# Reviewing a helical minibinder against a MobA-like NTP transferase domain

## The starting design and how it sits

The target is a MobA-like NTP transferase domain-containing protein from Clostridia, and the sequence here may be one domain of it. The binder is a 72-residue helical minibinder, rich in arginine.

Target sequence: MKIAAVLMAAGASSRFGECKLIKEFASRPMFEYALDALPADKLCAVAVVSGRAEILAAAEARGFIPVLNDRPEDGPPRTIRLGMEAVGDADGIMFMVADQPLLRRESVAGEIDFFAKNAGSIVAMGHGARRGNPVIFPREFFDELKALRGERGGGAVMAAHRERKMLYQLENE

Starting design: MTFTELMRLMAFFQRGGTSRRDREEFKRRFPSPQARRYYRRFRRLRTREGRRRLYREIFREAMRERRRRRRR

A model of the two together, with the target as the first chain:
């Protein structure tokens, strides 16, 4: 089973043009925590989509695919399409956001294993925060993800197919 | 230029303006003639779209250099 990942790292601008993902959390840039949470040994491809050279360089240094989004103002649909194109064919695609610095690598690895055992379902991470990320979509939903418009992200697809969702529960939050 | 040098150049363009101080910092950090040619183009560009095209060009060059390195 081939599961790919797309790290959504393009949309985090501040009102002063500063990218919050470059800002530090506990003495490290926030985006680095997300990169380190990706269990590359369990993923057939990892694309990191960003408009920031620093993030793209860090992705490349880790062996991930740097994907330039030079129009981050176009919203999540563009980032999703660019990432899906970069990872190519897969049985499932995990979408992960770059602003979860407390997300652990072992939690992400566990979610991937859970999806592999439940491959017909949309798998979201169960947390008290109700964010749902990372989210893994089986191939059935790829065309719908590519068709997203406006400010809609993977959450819109998940909401439209709630009965297809399973939660991978984190115990210690 | 290597992948790392090209990416550092892109980061400088994202942060930097074209002031005298910015130019002096650039000369200190980027001694390569190739980098200086990119910076001259960056300084002449007056539109967001023109700068985006230059940024994409530099990124494509970085990806070409990345592919060459991985062949070894």
């Amino acid at each position: 089973m081939k599961i790919a990942a797309v790290l959504m790292a393009a949309g985090a601008s501040s009102r002063f043009g500063e990218c919050k993902l470059i800002k530090e959390f506990a003495s490290r840039p926030m985006f680095e925590y997300a990169l380190d949470a990706l269990p590359a040994d369990k993923l057939c491809a990892v694309a990191v989509v960003s408009g920031r050279a620093e993030i793209l360089a860090a992705a490349e240094a880790r062996g991930f695919i740097p994907v330039l989004n030079d129009r981050p103002e176009d919203g999540p649909p563009r980032t999703i399409r660019l990432g899906m194109e970069a990872v190519g064919d897969a049985d499932g695609i995990m979408f992960m956001v770059a602003d979860q610095p407390l997300l652990r690598r072992e939690s992400v690895a566990g979610e991937i294993d859970f999806f592999a055992k439940n491959a017909g379902s949309i798998v979201a991470m169960g947390h008290g925060a109700r964010r749902g990320n990372p989210v893994i979509f089986p191939r059935e939903f790829f065309d719908e993800l590519k068709a997203l418009r406006g400010e809609r992200g993977g959450g819109a697809v998940m909401a439209a197919h709630r009965e297809r969702k399973m939660l991978y529960q984190l115990e210690n939050e | 230029m290597t992948f790392t040098e090209l990416m550092r150049l892109m980061a400088f363009f994202q942060r930097g303006g074209t002031s005298r101080r910015d130019r002096e910092e650039f000369k200190r950090r980027f001694p390569s003639p190739q980098a200086r040619r990119y910076y001259r183009r960056f300084r002449r560009l007056r539109t967001r779209e023109g700068r985006r095209r230059l940024y994409r060009e530099i990124f494509r060059e970085a990806m070409r250099e990345r592919r060459r390195r991985r062949r070894r």

Nothing here has been tested at the bench: the structures, and every verdict on binding, are computed predictions.

The binder meets the target with two of its helices, helix 1 and helix 4. The surface they cover has three parts. The first is a target helix that shows small and greasy residues (A53, L56, A57) beside two acids (E54, E60). The second is a strand with I65, P66, V67 and L68. The third is a charged end with D70, R71 and E73.

From helix 1, the binder's F3 lies against A57 and E60, M7 sits among A53, L56 and A57, and M10 touches A53. Q14 hydrogen-bonds to the backbone of G51 and A53. From helix 4, F59 covers L56, P66 and L68, while M63 rests on P66. Arginines supply the charge: R52 pairs with E73 and hydrogen-bonds to the backbone of D70, R56 pairs with D70, and R66, R69 and R70 all gather around E60.

This design is the first baseline. Each round applies one or more mutations to the current baseline, which changes only when a variant is predicted to be better.

## Helix 1 and the arginines around E60

Round 1 combines F3M, R66K and R70H. The modelled interface deteriorates sharply, and the baseline stays. In the baseline, F3 packs against the target's A57 and E60, while R66 and R70 both form salt bridges with E60. The variant has no reliably predicted pose, so its new contacts cannot be read. One possible factor is the loss of F3's aromatic ring, but three mutations arrive together and none can be singled out.

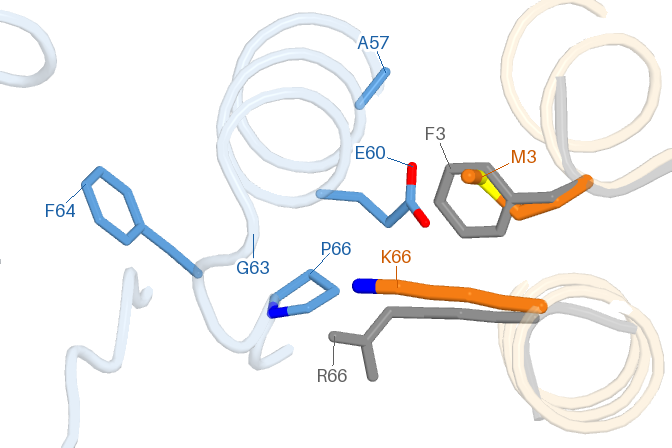
F3M and R66K on the earlier design's pose, near the target's A57, E60, G63, F64 and P66, with the old side chains gray, the new ones orange and the target's residues blue. The close-ups each come from a single predicted structure, whose polar contacts are dashed; some don't hold up in repeat predictions, and the text doesn't count them.

Round 2 brings R20E, R53A and R72Q, on helix 2, helix 4 and the end of the chain. Again there is a steep predicted decline, and the baseline is kept. None of the three arginines has a steady contact with the target, yet the variant cannot be placed with confidence. The contacts do not explain this. All three mutations remove positive charge, which may matter to the binder as a whole, but that is only a guess.

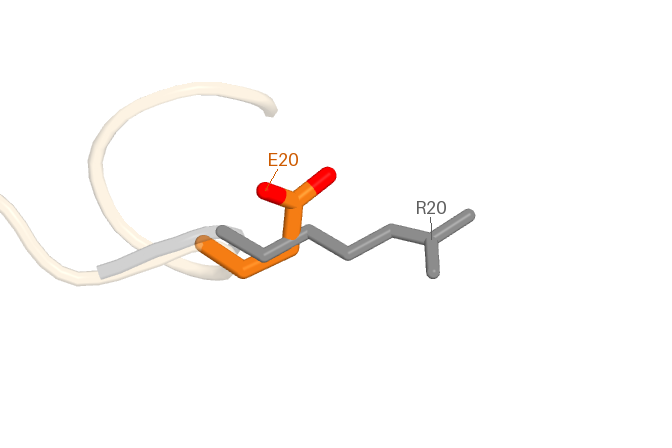
R20E on the earlier design's pose, with no target residue close enough to be drawn.

Round 3 changes helix 1 alone, with F3Q, M7F and Q14N. The modelled interface becomes far worse, so the baseline does not move. Before the change, F3 and M7 cover the greasy side of the target helix, and Q14 holds the backbone of G51 and A53 while lying against R52. No dependable pose replaces that arrangement. F3Q puts a polar group where a greasy one packed, a plausible cost, though the other two mutations may share the blame.

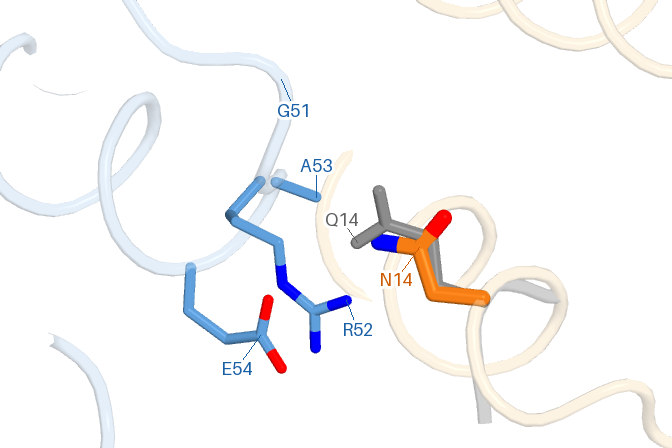
Q14N on the earlier design's pose, near the target's G51, R52, A53 and E54.

Round 4 returns to the E60 region with F3I, R66H and R70D. This too is predicted to be much worse, and the baseline survives. F3 had packed on A57 and E60, with R66 and R70 paired to E60. The new pose is too uncertain to show what takes their place. R70D sets an acid where a base had faced the acidic E60, so repulsion may contribute, but the round cannot separate it from the other changes.

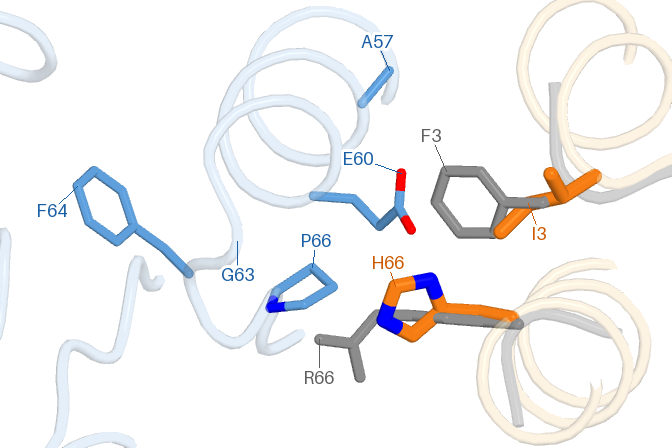
F3I and R66H on the earlier design's pose, near the target's A57, E60, G63, F64 and P66.

Round 5 makes a single mutation, R66W, on helix 4. The modelled interface improves by a large margin, and this variant becomes the baseline. R66 had packed on E60 and formed a salt bridge with it. W66 gives up that charge pairing, still packs on E60, and adds contact with P66. The likely reason is that a broad aromatic side chain gains more from the greasy P66 than the salt bridge was worth, especially as other arginines remain near E60. Because the mutation stands alone, the predicted gain belongs to it.

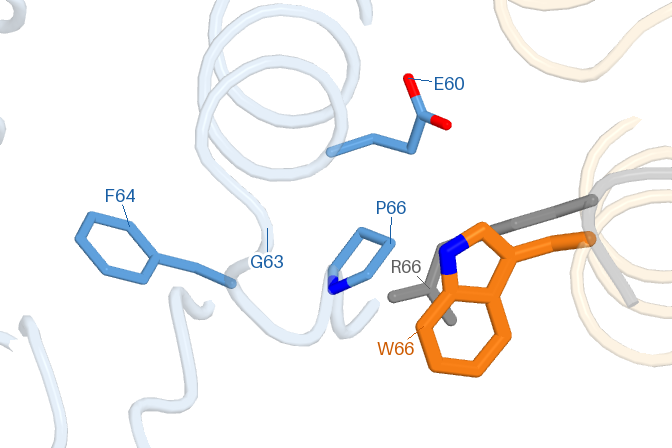
R66W near the target's E60, G63, F64 and P66.

## From the A53 pocket to the P66–L68 strand

In the new baseline, F3 packs on E60 and P66, and F59 reaches V67 as well as L56, P66 and L68. Round 6 adds M7F, M10G and R15K. The modelled interface deteriorates heavily, and the baseline holds. M7 had filled the space by A53, L56 and A57, and M10 had touched A53, whereas R15 had no steady contact. The model finds no trustworthy pose for the variant. M10G removes a whole side chain from a packed position, which probably costs greasy contact, but M7F changes the same area and could matter as much.

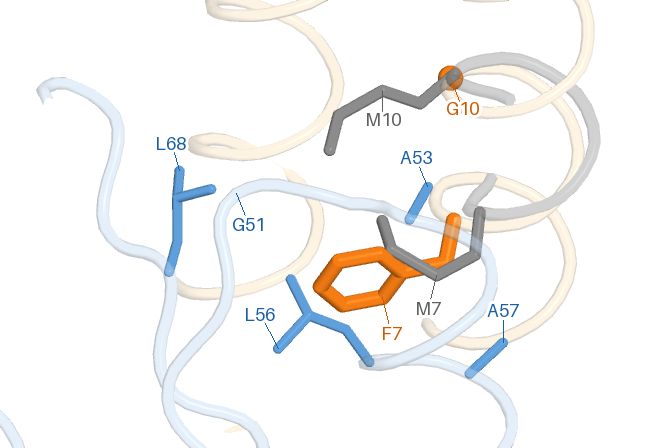
M7F and M10G near the target's G51, A53, L56, A57 and L68.

Round 7 joins F3M, R52G and F59L. The prediction falls a long way, leaving the baseline in place. These positions span the interface: F3 on E60 and P66, F59 across L56 and the strand, and R52 at the charged end, where it pairs with E73 and hydrogen-bonds to the backbone of D70. The variant's own contacts are unreadable for want of a confident pose. R52G removes the side chain that made those polar contacts, a probable loss, but its share cannot be measured here.

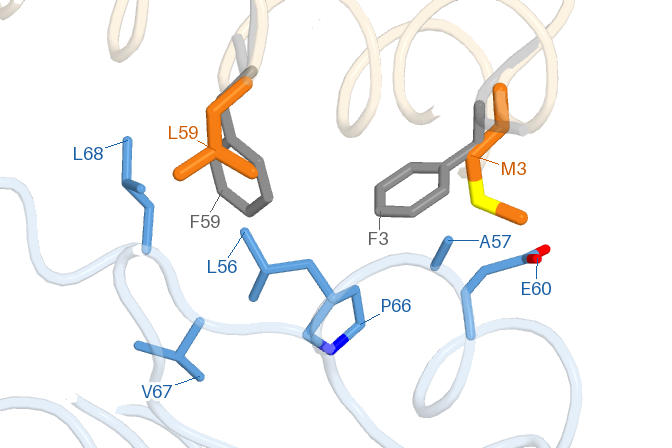
F3M and F59L on the earlier design's pose, near the target's L56, A57, E60, P66, V67 and L68.

Round 8 tries Q14L, R15K and F59Y. The modelled interface is worse, and the baseline remains. Here the pose can be read. L14 keeps only faint contact with G51 and A53, where Q14 had hydrogen-bonded to their backbone. Y59 gains a hydrogen bond to the backbone of P66 but no longer packs on L56, and the binder's A11 loses its contact with E54. K15, like R15, has no steady contact. Leucine cannot replace glutamine's hydrogen bonds, which may be the main cost, though the round does not prove it.

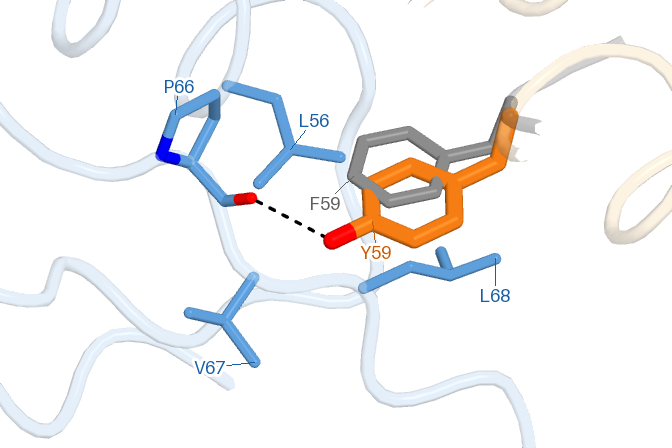
F59Y near the target's L56, P66, V67 and L68.

## The charged end at D70, R71 and E73

Round 9 combines R15I, R52Q and Y55D. It is predicted to be far worse, and the baseline is unchanged. Q52 still hydrogen-bonds to the backbone of D70 and to E73, and it packs on the target's F16, but the salt bridge with E73 is gone. D55 forms a new salt bridge with the target's R15, where Y55 had only grazed L68. The binder's E49 loses its salt bridge with R71, and I15 makes no steady contact. Swapping a charged partner of E73 for a neutral one may weaken this end, although the new contacts make the size of the drop hard to explain.

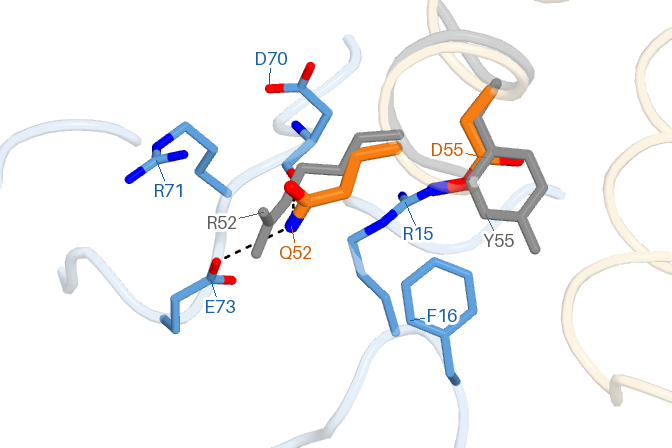
R52Q and Y55D near the target's R15, F16, D70, R71 and E73.

Round 10 carries E49F, Y55F and M63S. The modelled interface holds about level, so the baseline is retained. F49 loses the salt bridge with R71, S63 loses the packing on P66, and F55 keeps the same slight touch on L68 that Y55 had. Two contacts vanish with little predicted effect. Either they contribute little, or some unseen gain offsets them.

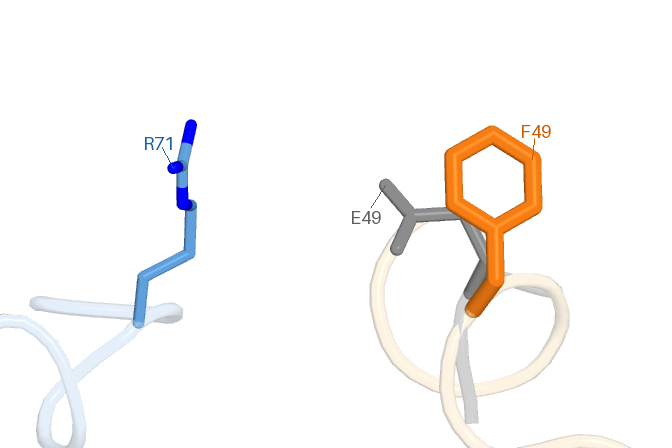
E49F near the target's R71.

Round 11 puts R15H, R52E and F59N together. The modelled interface weakens, and the baseline carries on. H15 picks up a hydrogen bond to E54, but E52 has only marginal contact with D70 and loses the pairing with E73. N59 touches L68 alone, where F59 had covered L56, P66, V67 and L68. The salt bridge between the binder's E49 and R71 also disappears. An acid at position 52 faces the target's acids D70 and E73, so like-charge repulsion is a reasonable suspect, alongside the lost packing at 59.

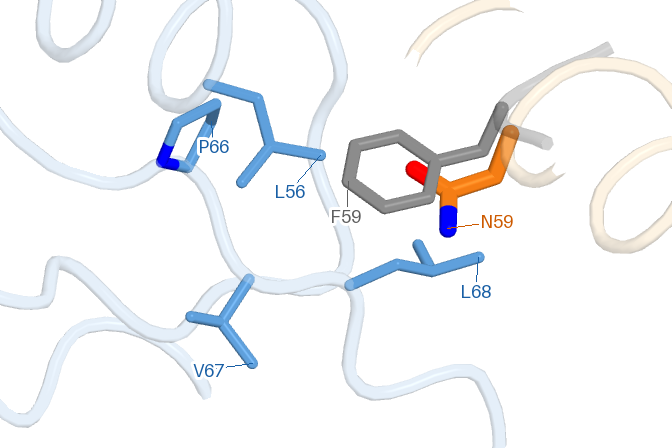
F59N near the target's L56, P66, V67 and L68.

## Packing positions on helices 1 and 4

Round 12 is F3L alone. The modelled interface suffers a large setback, and the baseline stands. F3 had packed on E60 and P66, and with leucine there the model no longer settles on a confident pose. Leucine is greasy too, so greasiness alone seems not to be enough. The aromatic ring is the likeliest missing feature.

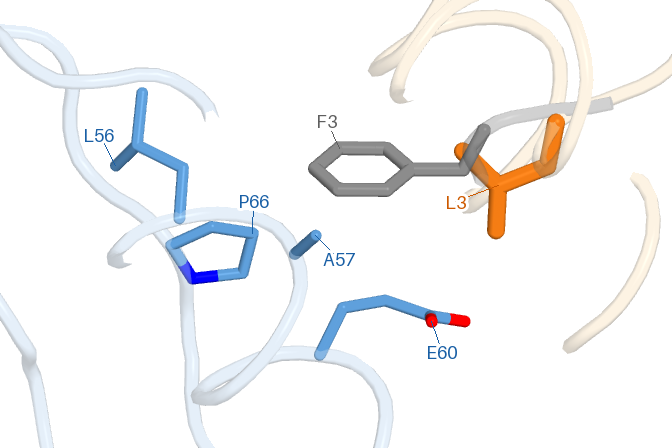
F3L on the earlier design's pose, near the target's L56, A57, E60 and P66.

Round 13 applies M10V, Q34L and F59Y. The modelled interface improves plainly, and this variant is the new baseline. V10 keeps the contact with A53, and position 34 has no steady contact before or after. Y59 keeps all of F59's packing on L56, P66, V67 and L68, and adds hydrogen bonds to the backbone of P66 and L68. Elsewhere, the binder's T4 gains a hydrogen bond to E60, and R56 now packs on L68. Tyrosine's mix of ring and polar group may well help, but the three mutations are not separated.

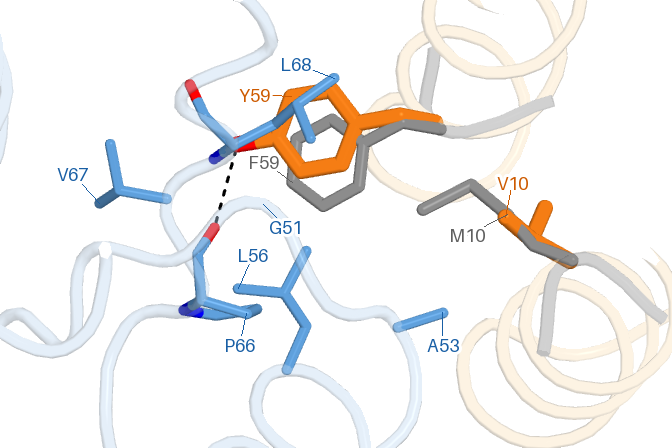
M10V and F59Y near the target's G51, A53, L56, P66, V67 and L68.

Round 14 is A11W alone, on helix 1. The prediction drops steeply, and the baseline is kept. W11 packs on E54 just as A11 did, so the listed contacts do not account for the fall. Tryptophan is much larger than alanine, and there may be no room for it here.

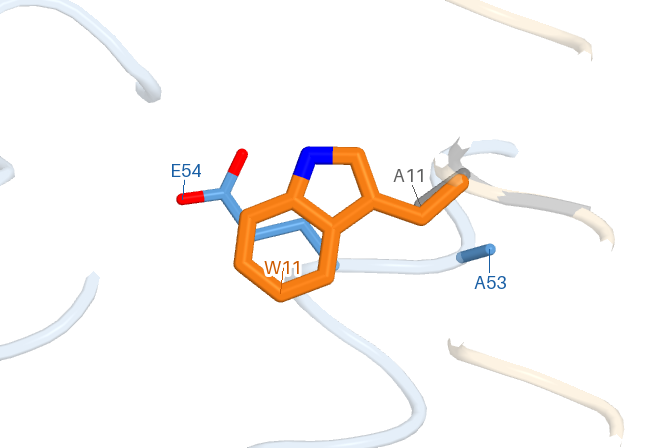
A11W near the target's A53 and E54.

Round 15 is E61S alone, on helix 4. The modelled interface is essentially unchanged, and the baseline stays. Neither side chain has a steady contact with the target, which fits the flat result. The binder's M63 regains packing on P66, with no clear predicted benefit.

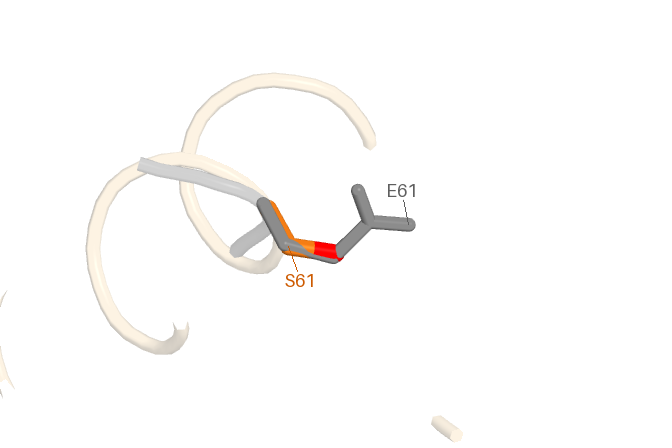
E61S, with no target residue close enough to be drawn.

Round 16 is Y59V alone. The modelled interface deteriorates severely, and the baseline remains. V59 packs only on L68, losing L56, P66 and V67 together with both backbone hydrogen bonds. The T4 hydrogen bond to E60 goes too, while M63 gains contact with P66. Valine is probably too small to cover this surface, and it has no polar group to replace the lost hydrogen bonds.

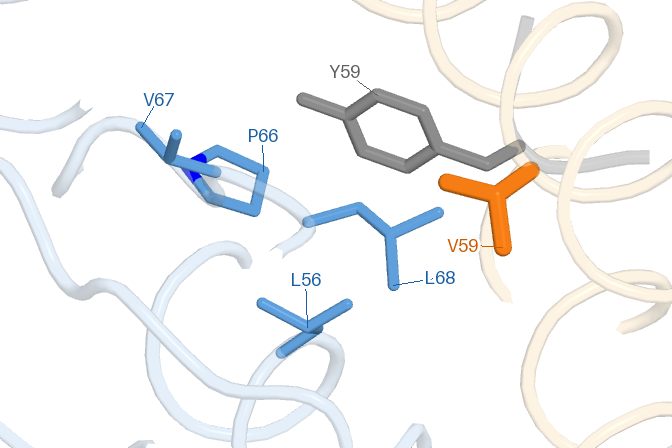
Y59V near the target's L56, P66, V67 and L68.

Round 17 combines E49D, R52F and Y59D. The outcome is a much poorer modelled interface, and the baseline is not replaced. E49 had paired with R71, R52 with E73, and Y59 had covered L56 and the strand. No confident pose shows what follows. Y59D places a charge against a greasy surface, a likely penalty, but R52F also removes a salt bridge, and the effects cannot be divided.

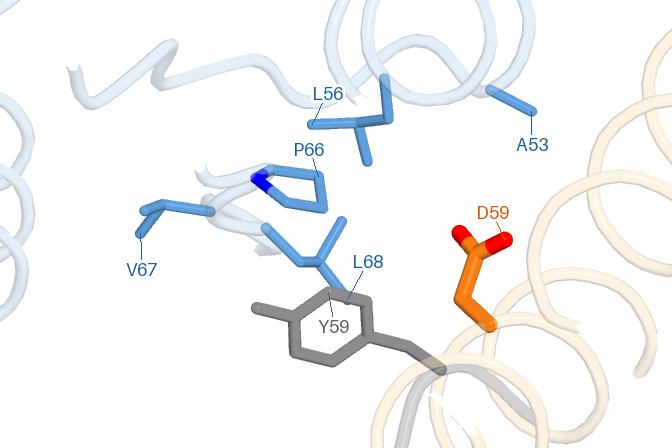
Y59D near the target's A53, L56, P66, V67 and L68.

## The final design

The best design is the one from round 13, which differs from the start by R66W, M10V, Q34L and F59Y. It is predicted to be far better than the starting design, with a confidently modelled interface.

Final design: MTFTELMRLVAFFQRGGTSRRDREEFKRRFPSPLARRYYRRFRRLRTREGRRRLYREIYREAMREWRRRRRR

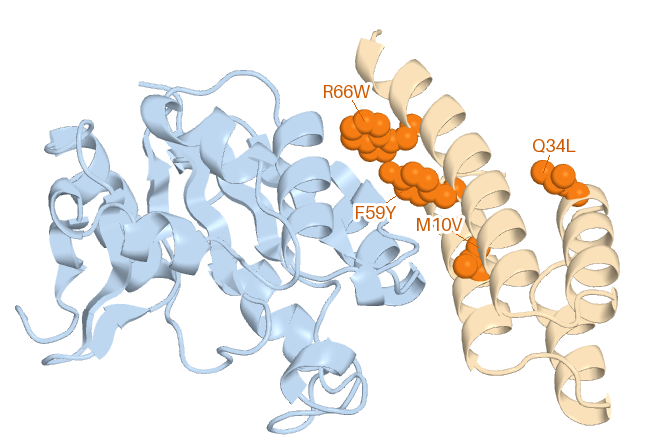
The whole final complex, with the target pale blue, the binder pale orange and the side chains that differ from the start shown as orange spheres.

## What this target wants from a binder

The predictions favor aromatic side chains along the edge formed by L56, E60 and the P66–L68 strand. Position 66 is the clearest case, since tryptophan alone brings a large predicted gain over arginine. Position 3 favors phenylalanine: leucine alone fails, and methionine, isoleucine and glutamine all sit in losing groups. Position 59 wants a broad ring, preferably with a polar group. Tyrosine is in the best design, though it also appears in a weaker group with Q14L. Valine alone fails there, and leucine, asparagine and aspartate appear only in losing combinations.

Along A53, the binder needs modest greasy side chains. Methionine stays at position 7, and position 10 accepts valine. Position 11 should stay small, as tryptophan alone is heavily penalized. Glutamine at 14 suits the exposed backbone of G51 and A53, though its replacements were tried only in groups.

At the charged end, arginine at 52 answers E73 and the backbone of D70. Glycine, glutamine, glutamate and phenylalanine all come in losing groups, so keeping arginine is the safer choice, not a proven need. The E49 pairing with R71 looks less important, and position 61 tolerates serine.

What to avoid, on these predictions, is trimming or charging position 59, giving up the ring at position 3, and adding bulk at 11. Arginines that make no contact also deserve care, because replacing three of them at once was predicted to be costly for reasons the contacts do not reveal.